# Side-chain recognition between an antibody Fv and an EFG/EF2 domain protein

The target was a translation elongation factor EFG/EF2 domain-containing protein from Actinomycetes.

Target sequence: MAAHRRLPVPVPGVRARVTLNIGGCGPYAHIVADFEPPGPGGGVLELISIVPKRRLPKAMLPALREGLLEGLGGVSAAVLVTDGSFDEVSSWDLGYRMAGREAGRAALIGAGLLPPEEAGTLRWTTWPGQPRPKRRPRPYG

Starting Fv, with heavy (HC) and light (LC) chains each numbered sequentially: VH: QVQLQESGPGLVKPSQTLSLTCSFSGFDLDIAGMSVGWIRQPSGKGLEWLAHIRYDDRKDYNPSLKSRLTISKDTSKNQVSLKITSVTAADTAVYFCARARFFSFILDSWGQGTLVTVSS VL: DIQMTQSTSSLSASVGDRVTITCRASQSIEDALNWYQQKPGKAVKLLIYWASFLQSGVPSRFSGSGSGTDYTLTISSLQQEDFATYFCQQDYTWPVTFGQGTKLEIK

Predicted complex (target, then binder):
């Protein structure tokens, strides 16, 4: 079995907040996650949520997982989802897949597996140590 | 505060089954990401991992002891139990339970340990 | 199984000394290395995780370093309460394994 590249350092506090408007129906998805190196016996991705079901339904976890796998690009990791938001009208699986993809890429940047300038490609994701390219400030509120 | 406390029989005769209980407070094992493990230390020797059980009931056992070990949990009582069958003098040790941190096996809170002596 | 070796089983030092304890893995463990402190009659205490991260509540005189197969725990200025036995532990793969311990004694 070929050795898998693993996340070398933790990247905590990754916040992905997808806000789109496709035909007036979102998607909206919001998660906060801590990325860690995988534990013993861990697979390609272990995903755990401690978010109450009303703020992140279990039904959305498969889509979030799929996005995380895409974003991590074969790098193994463990992911703990610590916060989230869910809107009954506008939150659906596409939003969580997009959130997962961006959060996974953020983790690669934060862990030094992607260049810092790649942070400018993320539309919806921030984390406490992120490189800050010079851009227009996002609206507050 | 996270606290763990081991309890066991103190003295067990050879060939019998050793039963240990870990009672804990300050966290719940049915919350995602939590696990509890058992570690033992024979007198004057190093630490040996025995088993662990996760919130989702996944279990891993030390392969050298696997046929003799059974780990279980009762989340309504905040307890984890370990049984070791067919004990010998080699099983005389201080037994610890500890909480594993997240997905890694980082033991961030330990009990004080309980001595078990196997003697005829 | 990954064997963890602490080459020094006992070490004598005085209060105020800088102390270094070493741990070697039988294969690369990619920083999946934790350090613990054990005192008789007390619960074991986590000091360092992921080779270099300080556990909350642990004094800053403790630090960890290393990579690959070779890791160290450093106490920058030894205090009276630091006389204890120190264990390394890998959590890279099952079964998780511990070093045999380094007992730090008062000189």
């Amino acid at each position: 079995m070929a050795a898998h590249r693993r996340l070398p350092v933790p990247v905590p506090g990754v916040r992905a907040r997808v806000t789109l408007n496709i035909g007036g129906c979102g998607p909206y998805a919001h998660i906060v996650a801590d990325f860690e190196p995988p534990g013993p016996g861990g697979g390609v991705l272990e995903l755990i949520s401690i978010v109450p079901k009303r703020r992140l339904p279990k039904a959305m976890l498969p889509a979030l997982r799929e996005g995380l796998l895409e974003g991590l690009g074969g790098v193994s990791a463990a992911v703990l989802v610590t916060d989230g938001s869910f809107d009954e009208v506008s939150s659906w699986d596409l939003g969580y897949r997009m959130a997962g993809r961006e959060a996974g890429r953020a983790a690669l940047i934060g862990a030094g597996l992607l260049p810092p300038e790649e942070a400018g490609t993320l539309r919806w994701t921030t984390w406490p140590g992120q490189p800050r390219p010079k851009r227009r400030p996002r609206p507050y509120g | 505060q996270v606290q763990l406390q081991e309890s066991g029989p103190g003295l067990v005769k050879p060939s019998q089954t050793l039963s240990l209980t870990c009672s804990f407070s300050g966290f719940d094992l049915d919350i995602a990401g939590m696990s509890v493990g058992w570690i033992r230390q024979p007198s004057g020797k190093g630490l040996e991992w025995l088993a662990h059980i996760r919130y989702d009931d996944r279990k891993d056992y030390n392969p050298s002891l696997k046929s003799r070990l059974t780990i279980s949990k009762d989340t309504s009582k905040n307890q984890v139990s370990l049984k070791i069958t067919s004990v010998t003098a080699a099983d005389t040790a201080v037994y610890f339970c500890a909480r594993a941190r997240f997905f890694s096996f980082i033991l961030d809170s330990w009990g004080q340990g309980t001595l078990v002596t196997v003697s005829s | 199984d990954i064997q963890m070796t602490q080459s020094t089983s006992s070490l004598s030092a005085s209060v105020g000394d800088r102390v270094t304890i070493t741990c070697r893995a039988s294969q690369s463990i990619e920083d999946a290395l934790n350090w613990y402190q054990q005192k008789p009659g007390k619960a074991v205490k986590l000091l360092i995780y992921w080779a270099s991260f300080l556990q909350s509540g642990v004094p800053s005189r403790f630090s960890g370093s290393g990579s690959g197969t070779d890791y160290t725990l450093t106490i920058s200025s030894l205090q009276q309460e630091d006389f204890a036995t120190y264990f390394c532990q890998q959590d890279y793969t099952w079964p998780v394994t511990f070093g045999q311990g380094t007992k730090l004694e008062i000189k």

All structures and binding effects described here came from computation, not measurement.

## The CDR3 loops and their neighbors

The first trial made the change LC D91L, and predicted recognition of the target was far poorer. In CDR-L3, LC Asp91 had rested against Pro40 in a target loop, whereas the leucine variant could not be placed reliably on the target. Leucine might seem a natural partner for proline, but the site apparently preferred aspartate. The starting design remained the reference, the best design so far.

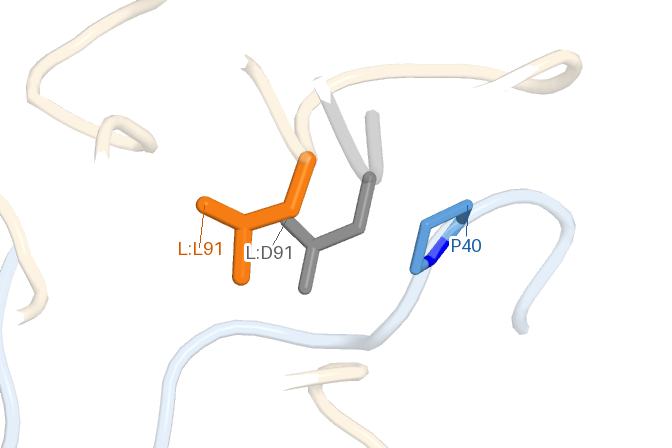
LC D91L beside target Pro40, with the old side chain in gray, the new one in orange and the target in blue. The close-ups each come from a single predicted structure, whose polar contacts are dashed; the text goes by what most predictions agree on, which may be fewer bonds.

When introduced into this binder, HC F102R greatly improved predicted binding. HC Phe102, in CDR-H3, had lain against Leu80 on a target strand. Arginine kept that contact and added a salt bridge to target Glu36, so its long stem and charged tip plausibly suited this partly nonpolar, partly acidic surface. Elsewhere, HC Phe105 came against target Pro40, and LC Glu30 lost its salt bridge to target Arg6. This variant became the reference.

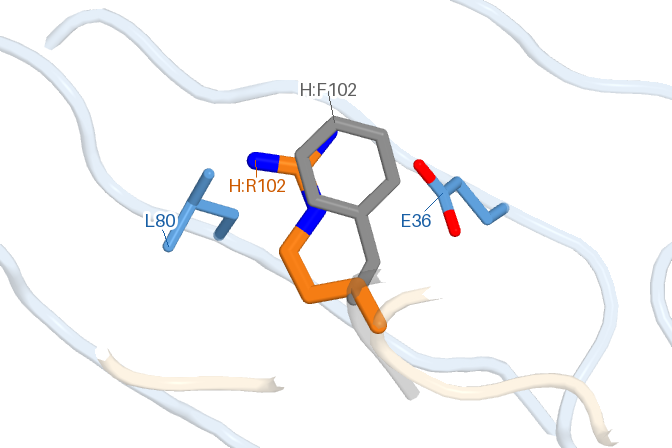
HC F102R with target Glu36 and Leu80.

LC A32N was expected to leave the binder holding the target far less tightly. LC Ala32, in CDR-L1, had only grazed target Arg6, and with asparagine no dependable model of the complex emerged. There may have been little room for a larger, polar group. Alanine was retained.

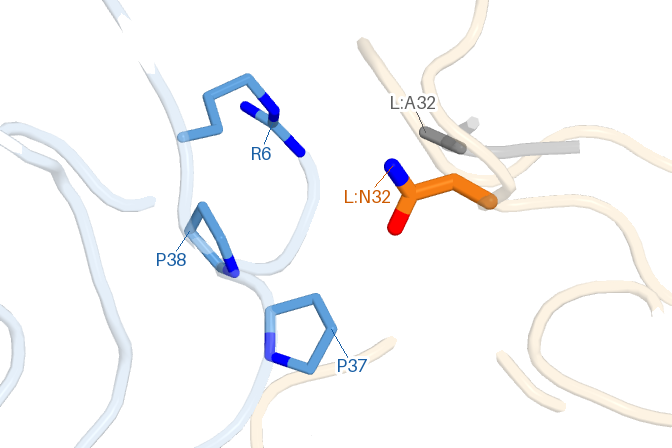
LC A32N with target Arg6, Pro37 and Pro38.

When LC V96M was introduced into the reference, modelled binding was greatly weakened. Both valine and methionine met target Pro40 from this CDR-L3 position, but HC Phe105 lost its contact with the same proline. The longer side chain may have disturbed the fit of the target loop between the antibody chains, and it was not kept.

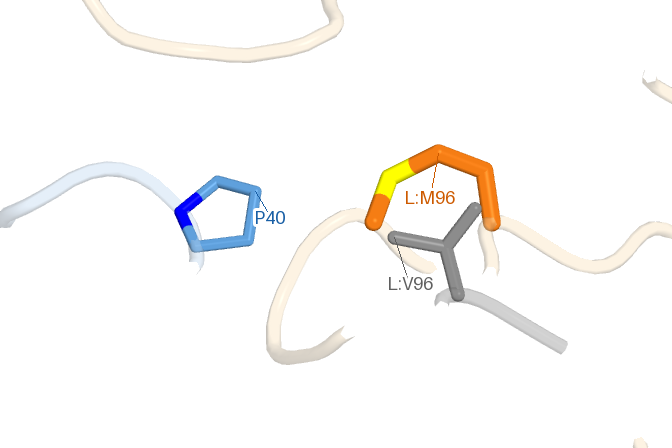
LC V96M with target Pro40.

## The CDR1 loops

The change LC D31G raised predicted affinity. LC Asp31 had made no lasting contact with the target, and glycine only brushed target Arg6. Removing a charge or freeing the CDR-L1 backbone may have helped, but the contacts gave no clear explanation. The salt bridge from HC Arg102 to target Glu36 disappeared, suggesting that it was dispensable. The variant became the reference.

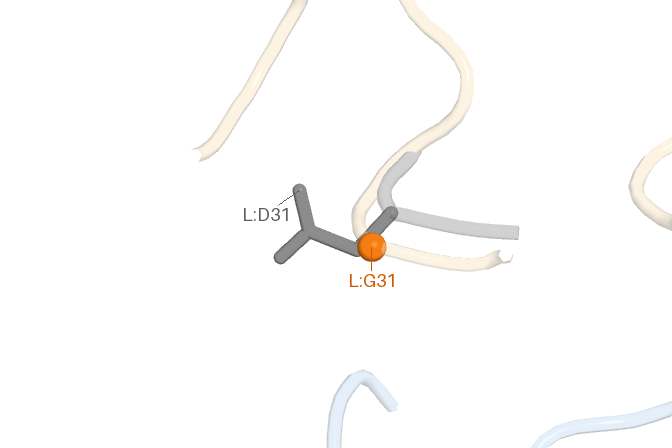
LC D31G, with no target residue near enough to be drawn.

In the HC G33L variant, computed recognition of the target was better. HC Gly33, in CDR-H1, had lain just within reach of target Ile48, and leucine lightly touched both Ile48 and Ile50. It may have given these nonpolar target residues a little more cover from water. The change joined HC F102R and LC D31G in the reference.

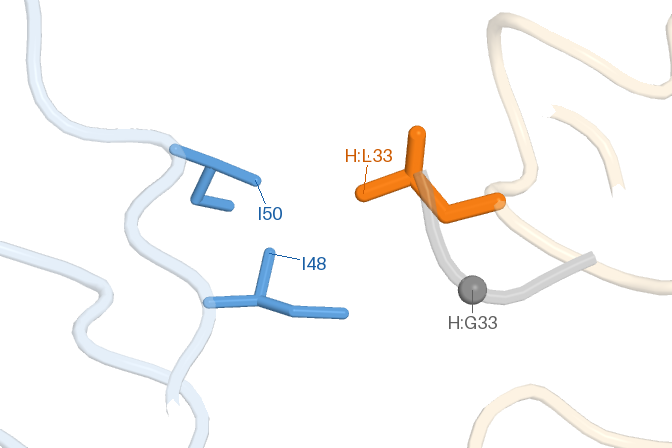
HC G33L with target Ile48 and Ile50.

## The target's strand face

Placed in this binder, HC F103H severely impaired predicted binding. HC Phe103, in CDR-H3, had spread across the target's strands, touching Glu36, Glu46, Ile48, Ala78, Val79 and Leu80. Of these, histidine kept only Glu36 and Ala78. It also met target Pro38 and formed hydrogen bonds to Glu36 and the backbone of Pro37, while HC Arg102 regained its salt bridge to Glu36. The new polar bonds apparently could not replace the lost nonpolar packing, and phenylalanine stayed.

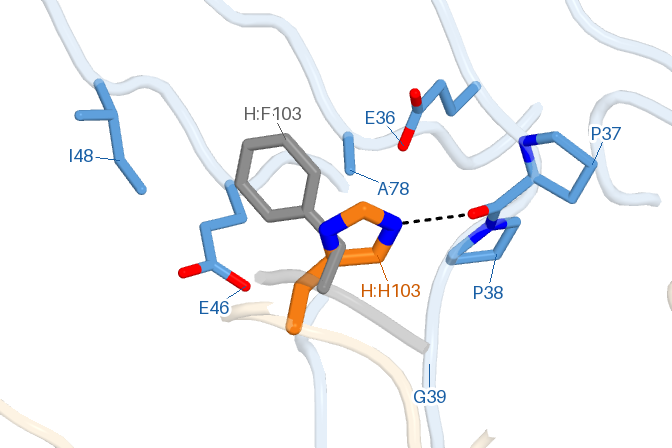
HC F103H with target Glu36, Pro37, Pro38, Glu46, Ile48 and Ala78.

## Around the target's Pro40 loop

LC T93S was predicted to leave the binder holding the target about as tightly as before. Threonine and serine both skimmed target Pro40 from CDR-L3, so the threonine methyl group probably contributed little. LC Glu30 gained a hydrogen bond to the backbone of target Arg6, without evident benefit. The reference was unchanged.

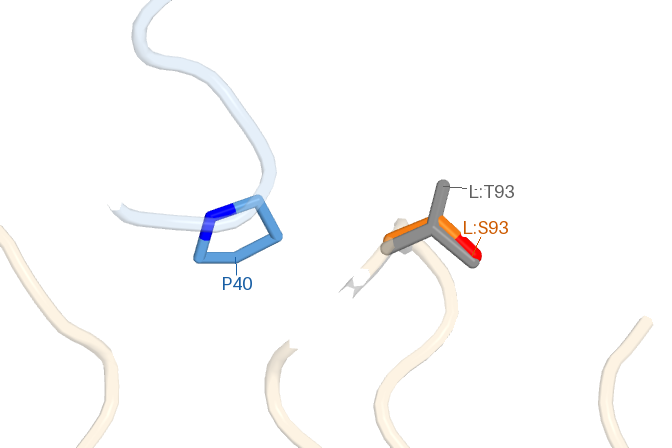
LC T93S with target Pro40.

When LC W94F was introduced into the reference, computed binding was essentially unaltered. LC Trp94 had lain against target Pro40 and hydrogen-bonded to its backbone. Phenylalanine, lacking the indole NH, gave up that bond but covered target Pro40 and Gly41, while LC Val96 lost its contact with the proline. An aromatic face seemed sufficient here, although the change was not carried forward.

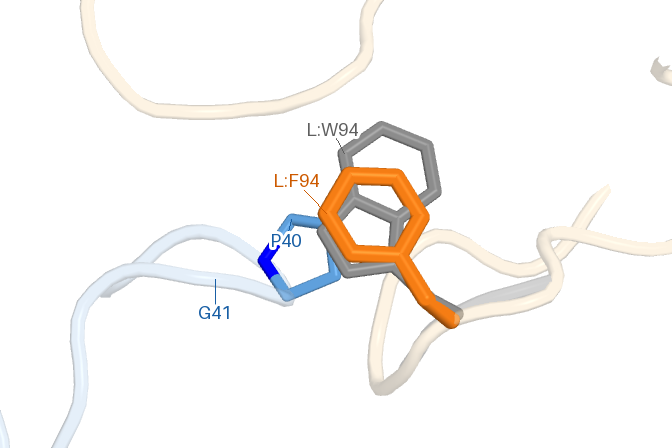
LC W94F with target Pro40 and Gly41.

The change HC R58N kept predicted affinity about level. HC Arg58, in CDR-H2, had made only glancing contact with target Gly41, and asparagine made none that persisted. There was probably little interaction to lose. The reference kept arginine.

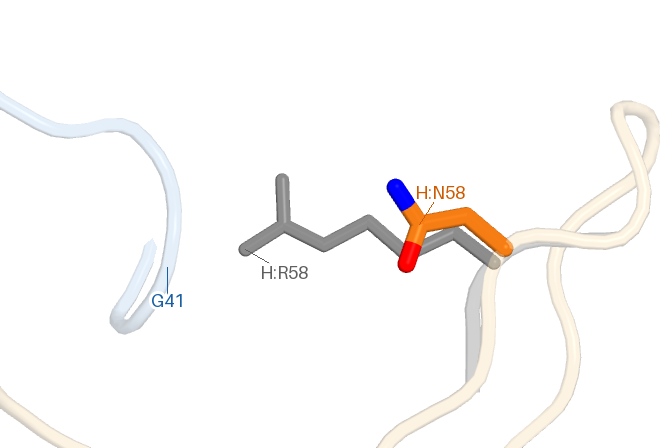
HC R58N with target Gly41.

In the LC V96F variant, predicted recognition was far poorer. Phenylalanine still met target Pro40, but LC Trp94 no longer did, and a restored salt bridge between LC Glu30 and target Arg6 did not compensate. As with methionine, a larger residue here cost a neighbor its contact with the proline, which suggested crowding. Valine stayed.

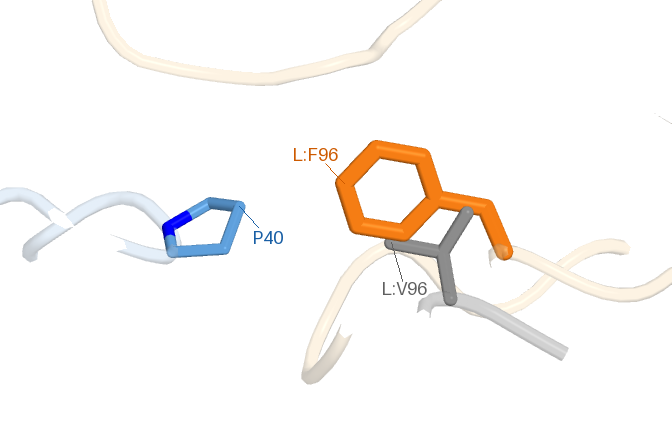
LC V96F with target Pro40.

When introduced into this binder, LC T93A had no appreciable effect on modelled binding. Alanine, like threonine, lay at the fringe of target Pro40. Together with the serine trial, this implied that neither the hydroxyl nor the branching of LC Thr93 mattered much. The change was not adopted.

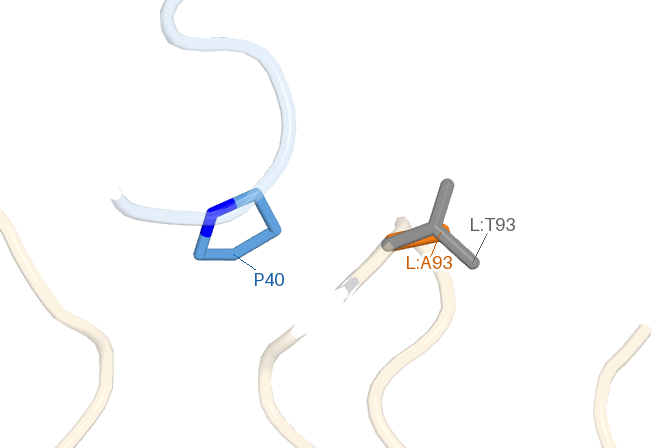
LC T93A with target Pro40.

## The CDR2 loops

LC W50M was expected to leave the binder bound less tightly. LC Trp50, in CDR-L2, had pressed against target Pro10, Glu36 and Pro37, and methionine reached only the prolines. The backbone of LC Glu30 lost a hydrogen bond to target Arg6, while one formed between the backbones of HC Phe103 and target Gly39. A narrow, flexible side chain probably covered this surface less well than the broad indole, which was retained.

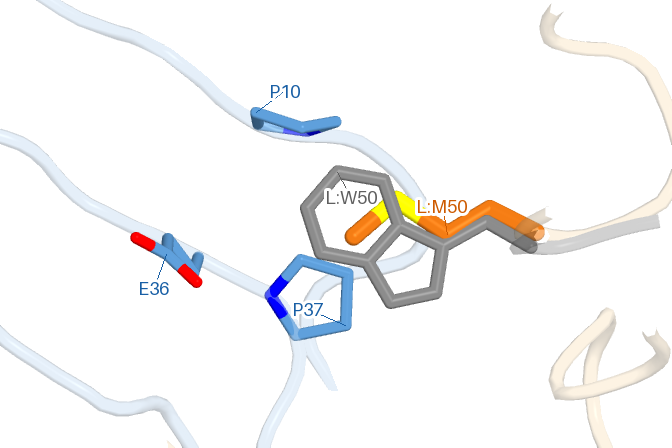
LC W50M with target Pro10, Glu36 and Pro37.

With HC R54K in the reference, predicted binding was left essentially unchanged. Lysine preserved the salt bridge that HC Arg54 had made from CDR-H2 to target Glu46, and HC Arg58 formed another to the same glutamate. Either positive side chain seemed adequate, and the reference stayed as it was.

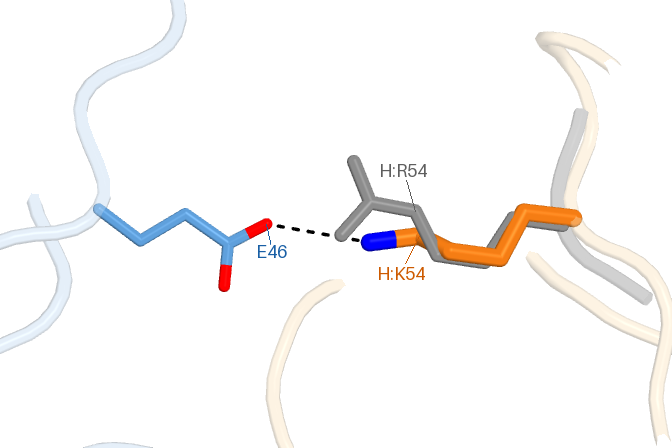
HC R54K with target Glu46.

## CDR3 contacts with loop and strands

The change LC D91L, now made in the current reference, sharply lowered predicted affinity. Where aspartate had sat firmly against target Pro40, leucine scarcely reached it, and LC Val96 lost its contact there too. The same outcome in two backgrounds suggested that aspartate's size or polarity helped to shape the site around the proline. Leucine was again set aside.

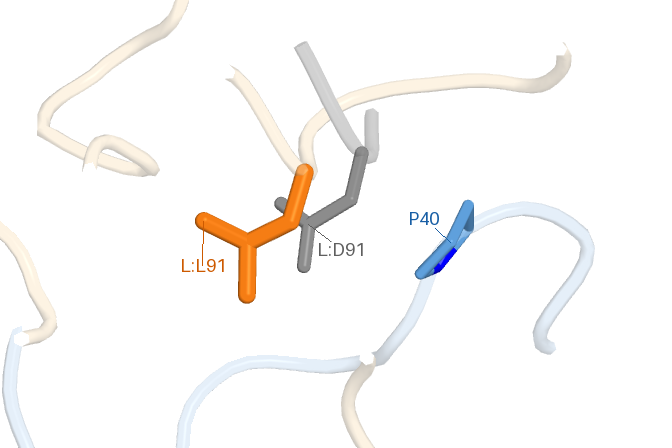
LC D91L with target Pro40.

In the HC F103R variant, computed recognition was far poorer. Arginine kept the contacts with target Glu46 and Ala78 but lost those with Glu36, Ile48, Val79 and Leu80. Its neighbor HC Arg102 also left target Ile48 and Leu80 and paired with Glu36, while LC Glu30 came against target Arg5. Like histidine, arginine seemed too polar to replace phenylalanine on this patch, despite the nearby glutamates. The change was not kept.

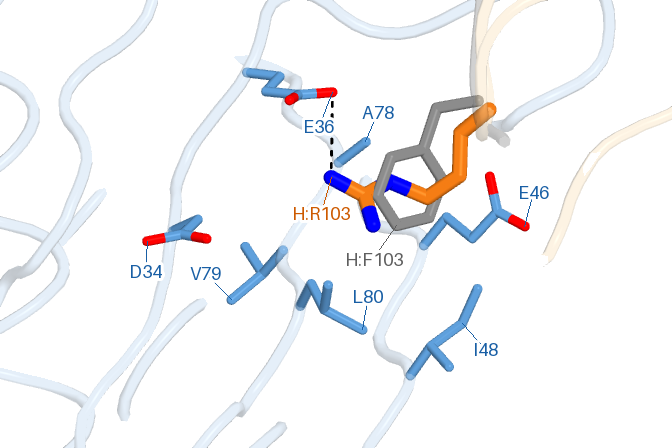
HC F103R with target Glu36, Glu46, Ile48, Ala78, Val79 and Leu80.

## The interface as a whole

The best design carried HC F102R, HC G33L and LC D31G, and its predicted binding was far better than that of the starting Fv.

Its sequence: VH: QVQLQESGPGLVKPSQTLSLTCSFSGFDLDIALMSVGWIRQPSGKGLEWLAHIRYDDRKDYNPSLKSRLTISKDTSKNQVSLKITSVTAADTAVYFCARARRFSFILDSWGQGTLVTVSS VL: DIQMTQSTSSLSASVGDRVTITCRASQSIEGALNWYQQKPGKAVKLLIYWASFLQSGVPSRFSGSGSGTDYTLTISSLQQEDFATYFCQQDYTWPVTFGQGTKLEIK

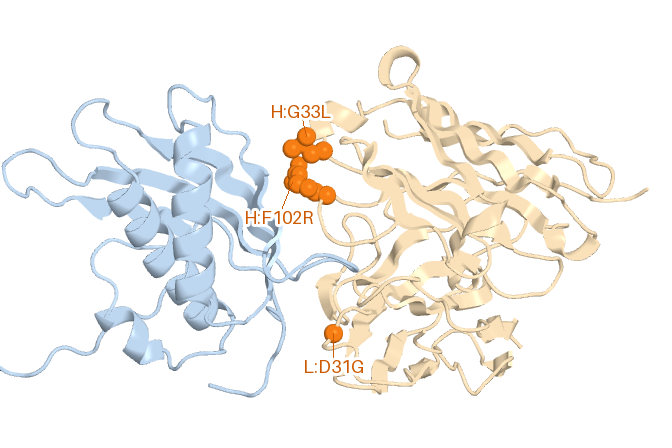
The whole final complex, with the target in pale blue, the binder in pale orange and the side chains that differ from the start as orange spheres.

On the target's strands, the predictions favored phenylalanine at HC 103 over Ile48, Ala78, Val79 and Leu80. Beside it they preferred arginine to phenylalanine at HC 102, where it finally lay against target Ile48 and Leu80, and leucine to glycine at HC 33. Either arginine or lysine at HC 54 served target Glu46.

Around target Pro40, they favored aspartate at LC 91, compact valine at LC 96 and an aromatic ring at LC 94, with HC Phe105 completing the site. Toward target Pro10 and Arg6, they preferred tryptophan at LC 50 and glycine at LC 31. LC Glu30, Phe53 and Tyr92 also made contact there but were never varied. LC 93 and HC 58 tolerated the smaller residues tried.

The changes to avoid, by these predictions, were added bulk at LC 96, leucine at LC 91, asparagine at LC 32, methionine at LC 50, and polar or charged residues at HC 103, even when new hydrogen bonds or salt bridges came with them.